How can a small helical protein grip a surface where oily side chains lie among charged groups and exposed backbone? Burying nonpolar atoms is generally favourable, but polar atoms taken out of water need new partners. The target here is a bacterial CheW-like domain-containing protein, possibly a single domain of it, and the binder is a 65-residue minibinder that meets it with its second and third helices.

Target sequence: MEINMASYVKPVVFKLGEEYYGVDINAVRGIEKEISIVPVPNSVAYIKGIINLRGEVIPVMNLKKKFNMKNDGVPGGNLIIVKVGEVSIALDVDEVNEIDDIAPENIVDMPSMIKTREVSYFDRVANVGGRLIVLIDIDYLLTQAEQEAVQSMTEELKK

Starting binder sequence: NKIKEMLKKELIEAMDEMLRDFGGVPTSKIVLRIMRYLKDNDPTEDDLREMISFLRKTMEILRRN

Predicted complex (target, then binder):
Amino acid sequence: MEINMASYVKPVVFKLGEEYYGVDINAVRGIEKEISIVPVPNSVAYIKGIINLRGEVIPVMNLKKKFNMKNDGVPGGNLIIVKVGEVSIALDVDEVNEIDDIAPENIVDMPSMIKTREVSYFDRVANVGGRLIVLIDIDYLLTQAEQEAVQSMTEELKK
Amino acid sequence: NKIKEMLKKELIEAMDEMLRDFGGVPTSKIVLRIMRYLKDNDPTEDDLREMISFLRKTMEILRRN
Repeated sequence: MEINMASYVKPVVFKLGEEYYGVDINAVRGIEKEISIVPVPNSVAYIKGIINLRGEVIPVMNLKKKFNMKNDGVPGGNLIIVKVGEVSIALDVDEVNEIDDIAPENIVDMPSMIKTREVSYFDRVANVGGRLIVLIDIDYLLTQAEQEAVQSMTEELKK
Repeated sequence: NKIKEMLKKELIEAMDEMLRDFGGVPTSKIVLRIMRYLKDNDPTEDDLREMISFLRKTMEILRRN
């Protein structure tokens, strides 16, 4: 039931601060904890560092900064590995919650006119257990320019 | 244009209701995005109806818990 016919959503739900977000499980390559992040100064596309995951260099994204959230001092340490186009990135989140199917009657599409370039990745909203979850279209999390910058950075770090 | 003004008033009332009954950071961000769109754009009647419908449906799903 991972693929719905535009009806059901099966997200990996995660917490940033007091907010809950979801990303399609089909975009998730894995979830990792307690992996050391090597900081990368002057990064591109909100990247805070890198990890080495079984020989693969994966950039780690500071989602709170991407989403223009206050730094609340909560260390992350939960990494959701996602594929965005041809690149893999790790989303550094405060908590990863259980995966639940969301019935279509509990999902509302964002109005098209407020999906601007800077927020096009906020696709829908949903109610899960009385909480409002913002569903992210992972394909829009990085602009094409950001994807290229991340690819270039990753290739340089492999050298 | 009189219909648009009535719809804009209804949209503002829906945003106020959402903040009042379901306040929190996610709802505030959604309302702020709608407000920015209204400030920067001249929405059509259909746009206004779509935003109102979104807010009403969102509040409806939140009330189901």

Every structure is computed, and every effect comes from comparing predicted interfaces rather than from measurement. Each mutant carries one substitution in the working design, the best binder so far.

Is complex formation with the target favoured or disfavoured by R64K?

Result: Neither; predicted formation is about the same. In helix 3, R64 lies against target E105 and hydrogen-bonds to its backbone. Lysine keeps the charge but makes no lasting contact, suggesting that this bond adds little. R64 stays.

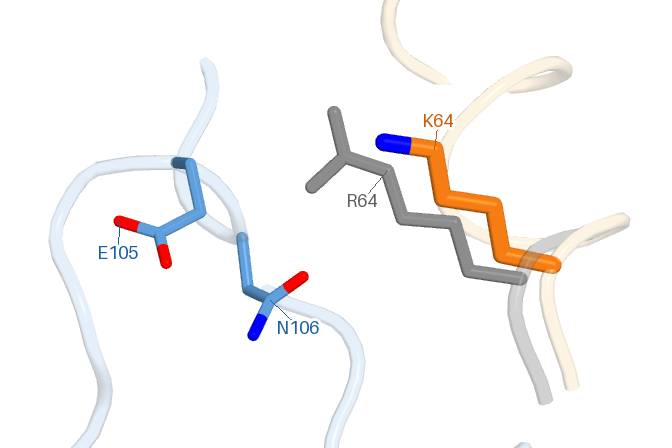
R64K beside target E105 and N106, with the old side chain gray, the new one orange and target residues blue. In every panel, a dashed line is a polar contact in that particular model; some don't hold up in repeat predictions, and the text doesn't count them.

Is binding increased, decreased or unchanged by N65T?

Result: Essentially unchanged in the prediction. N65, in the binder's terminal loop, only grazes target N127 and G130, and threonine finds no stable partner. There seems little to lose, and N65 stays.

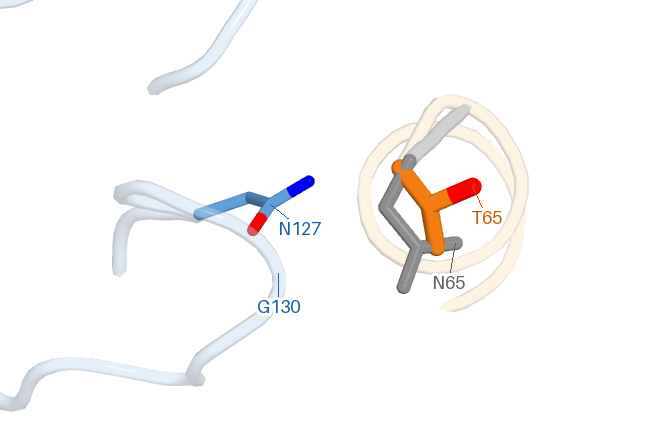
N65T beside target N127 and G130.

Suppose D47E is introduced. What happens to binding?

Result: Predicted binding stays put. D47 in helix 3 rests against target M113, and glutamate, one carbon longer with the same charge, does likewise. The substitution is not kept.

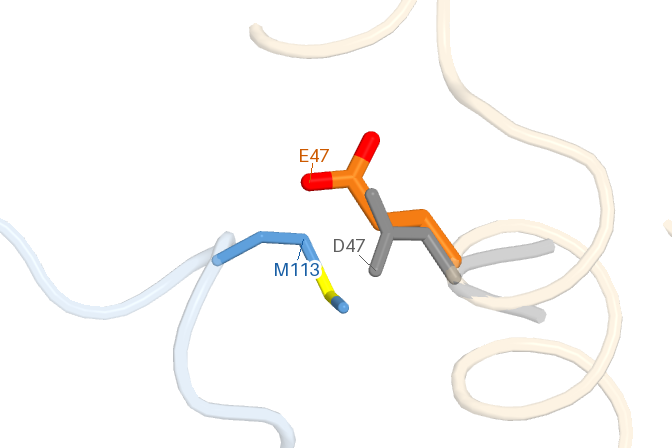
D47E beside target M113.

Does R33K do anything to binding at all?

Result: Not really; it is computed to be neutral. In helix 2, arginine's contact with target V119 gives way to lysine's faint touch on target I114. The two long, positive side chains appear interchangeable, and R33 stays.

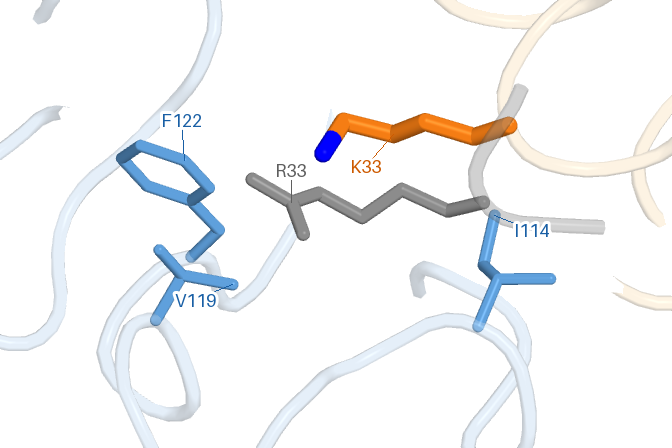
R33K with target I114, V119 and F122.

What does D47I do to affinity for the target?

Result: It reduces predicted affinity. Isoleucine still meets target M113, but binder E50 loses its hydrogen bond to the target S112 backbone, and binder M51 loses contact with target P111. Since either acid is tolerated, a branched, nonpolar side chain may unsettle these neighbours. D47 stays.

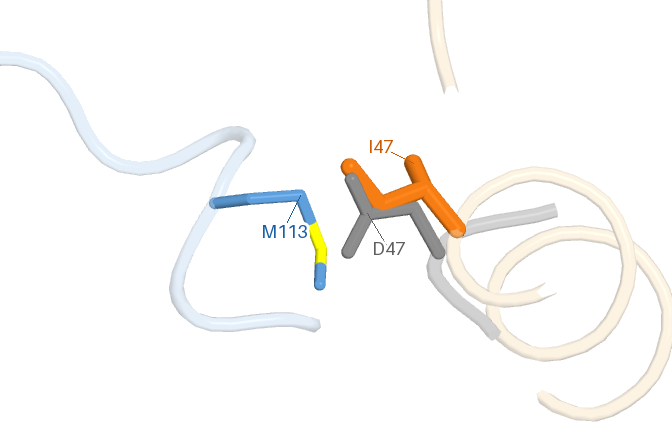
D47I beside target M113.

Should P26L be expected to leave binding intact, or change it?

Result: Change it for the better, by prediction. Proline in helix 2 contacts target E19, whereas leucine reaches the target's hydrophobic strand residues L132, I133 and V134. Binder V25 and T58 gain contacts with target E18 and L132 respectively, while binder Y37 and L62 lose theirs with target I114 and N127. Covering the oily strand probably outweighs these losses. L26 joins the working design.

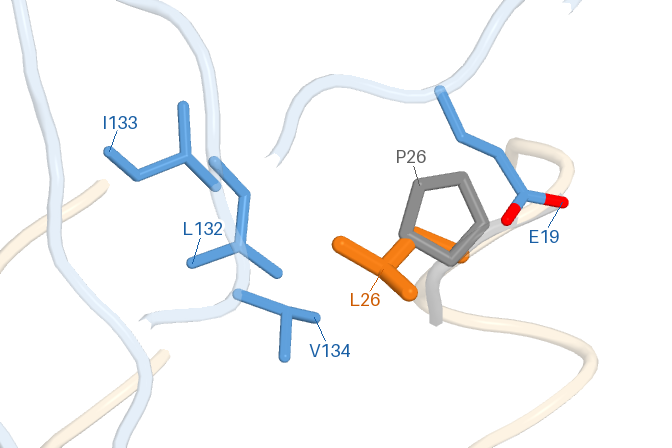
P26L with target E19, L132, I133 and V134.

Does F54Y favour or disfavour complex formation?

Result: It strongly disfavours predicted formation. F54 in helix 3 nestles among target V108, D109, M110, P111 and V125. Tyrosine adds only a hydroxyl, which may lack room or a hydrogen-bond partner there. The mutant cannot be placed reliably on the target, so no contacts confirm that explanation. F54 stays.

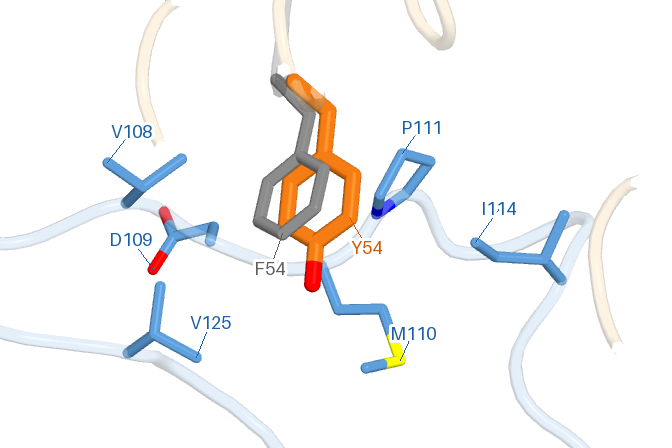
F54Y with target V108, D109, M110, P111, I114 and V125.

With L26 in the binder, is binding increased, decreased or unchanged by R33K?

Result: Modelled binding is about unchanged. Arginine now contacts target V119 and F122, while lysine contacts target I114 and F122. Trading one nonpolar neighbour for another appears to be an even exchange, and R33 remains.

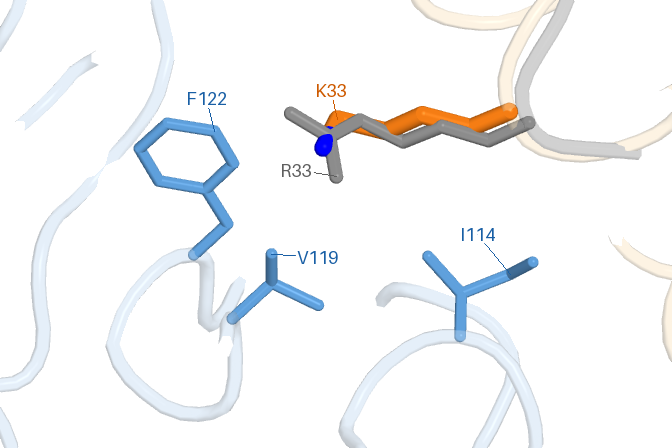
R33K near target I114, V119 and F122.

What happens to binding if N65T is made in this working design?

Result: Predicted binding holds steady. The light touch on target N127 and G130 disappears, as do the contacts of binder V25 with target E18 and binder R33 with target V119. These seem dispensable, but the mutant offers no gain and is set aside.

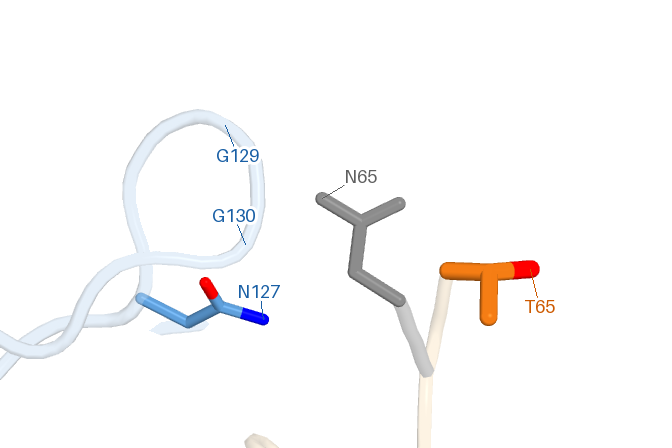
N65T with target N127, G129 and G130.

Does I34L make any difference to binding?

Result: Yes, it strengthens predicted binding. Both isomers sit against target I114 from helix 2, and binder T58 loses its contact with target L132, so the contacts do not explain the gain. Leucine branches farther from the backbone and may suit the helix or fit the surface better. L34 is carried forward.

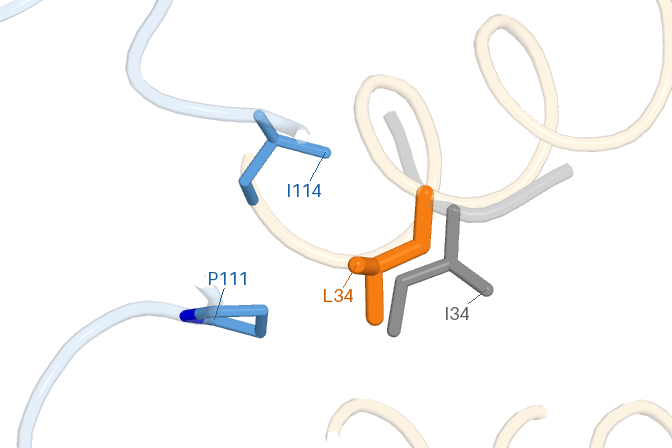
I34L with target P111 and I114.

What does L26P do to affinity?

Result: It lowers computed affinity. Leucine here touches target E19, L132, I133 and V134, and proline retains only E19. Binder L62 regains target N127, evidently without making up the difference. This reversal supports the value of covering the hydrophobic strand, and L26 stays.

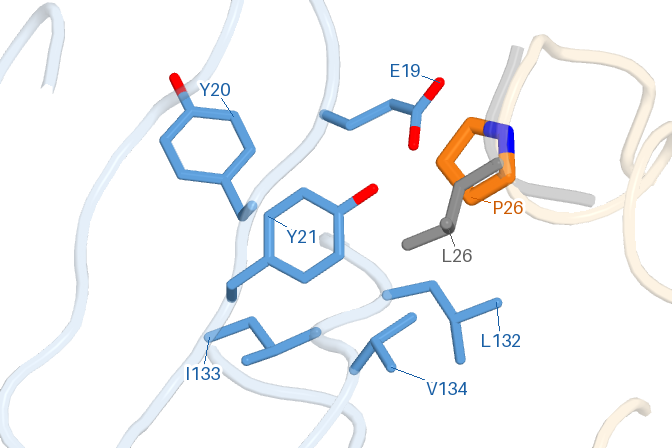
L26P with target E19, Y20, Y21, L132, I133 and V134.

With L26 and L34 in the binder, should D47E leave binding intact, or change it?

Result: It is predicted to leave it intact. Either acid contacts target M113. Binder R33 swaps its hydrogen bond to the target I114 backbone for simple contact with that residue, at no apparent cost. D47 is retained.

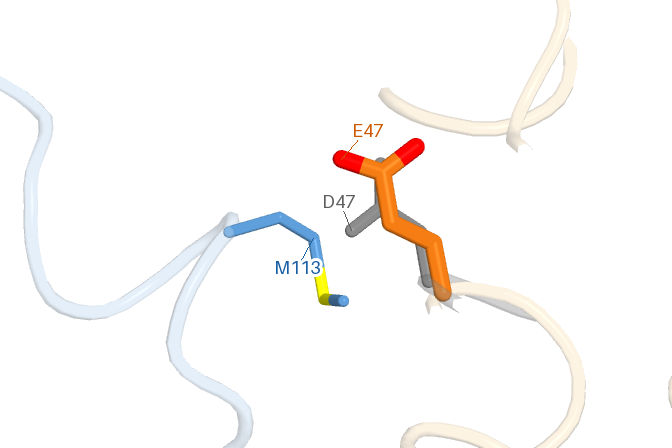
D47E next to target M113.

Is complex formation favoured or disfavoured by R33M?

Result: Favoured, in the prediction. Arginine's hydrogen bond to the target I114 backbone is lost, and methionine lies against target F122. Binder K29 also gains a hydrogen bond to target Y21. Lysine reached F122 without benefit in an earlier design, so an uncharged side chain may be what suits this nonpolar patch, though the new bond could contribute. M33 enters the working design.

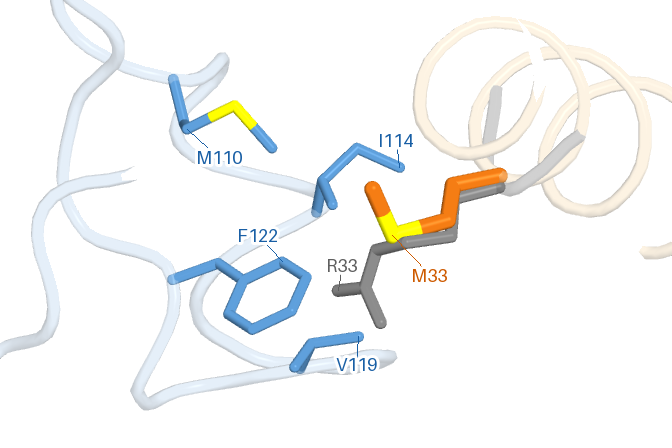
R33M with target M110, I114, V119 and F122.

Would you classify binding after T27Y as increased, decreased or unchanged?

Result: Decreased, as modelled. T27 in helix 2 only brushes target L132, and tyrosine makes fuller contact with it. That alone does not explain the loss, though the bulky ring may be hard to accommodate. T27 stays.

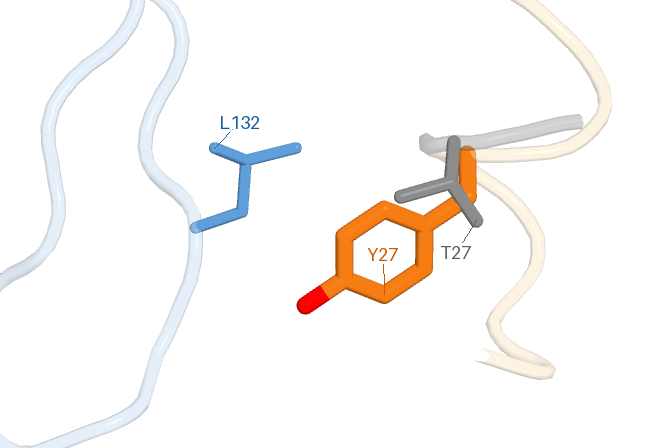
T27Y beside target L132.

If T27S is introduced, what happens to binding?

Result: Predicted binding stays about level. Serine skims target L132 as threonine does, and binder T58 picks up a contact with target V125. Small size seems to matter more here than threonine's methyl group. The working design keeps T27.

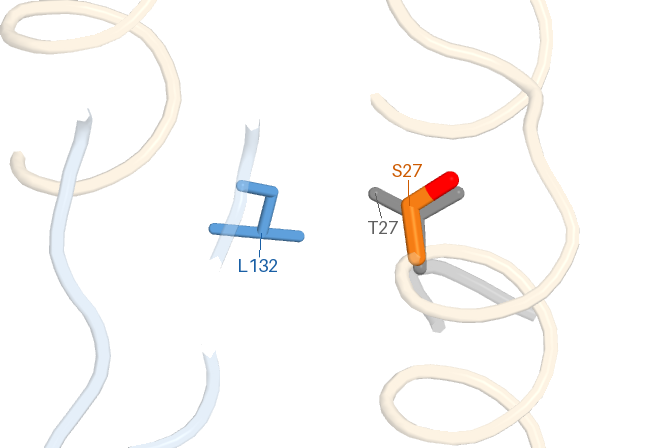
T27S beside target L132.

Does N65Q affect binding at all?

Result: Not really; the predicted effect is neutral. Asparagine now rests on target G130, while the longer glutamine only grazes target N127, G129 and G130. Binder K29 also loses its close packing against target E19. The binder's terminus again appears tolerant, and N65 stays.

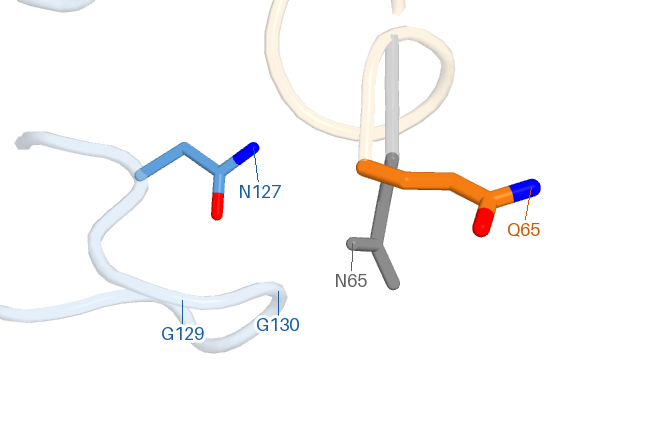
N65Q with target N127, G129 and G130.

The best design overall combines P26L, I34L and R33M. It is predicted to bind far better than the starting design, and its interface is modelled with confidence.

Final binder sequence: NKIKEMLKKELIEAMDEMLRDFGGVLTSKIVLMLMRYLKDNDPTEDDLREMISFLRKTMEILRRN

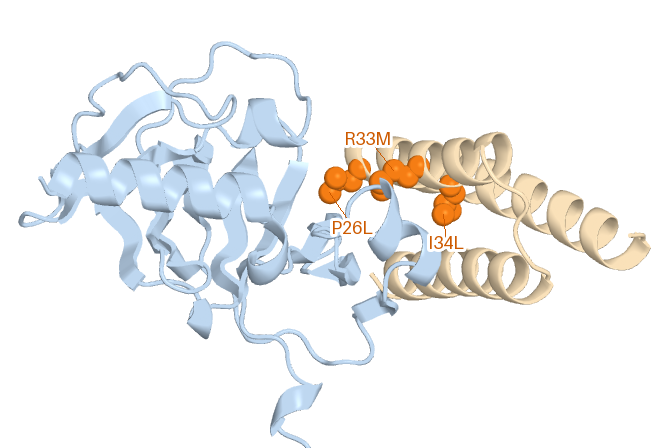
The final complex, with the target pale blue, the binder pale orange and the side chains from P26L, R33M and I34L as orange spheres.

The predictions favour a binder that covers this target's nonpolar patches with well-fitted, uncharged side chains. On helix 2, that means leucine at 26 against target L132 to V134, methionine at 33 against target F122, and leucine at 34 against target I114. On helix 3, it means phenylalanine at 54, against target V108 to P111 and V125.

Other binder residues support the modelled interface, although none was varied. Y37 and M51 cover target M113, while I61 and L62 meet target V108 and L132 respectively. Binder K29 forms a salt bridge with target E19 and a hydrogen bond to target Y21, and binder E50 hydrogen-bonds to target S112.

The predictions also favour keeping an acid at binder position 47 and a small side chain at 27, while 64 and 65 tolerate the similar polar residues tried. They argue against proline at 26, tyrosine at 27, isoleucine at 47 and, most strongly, tyrosine at 54.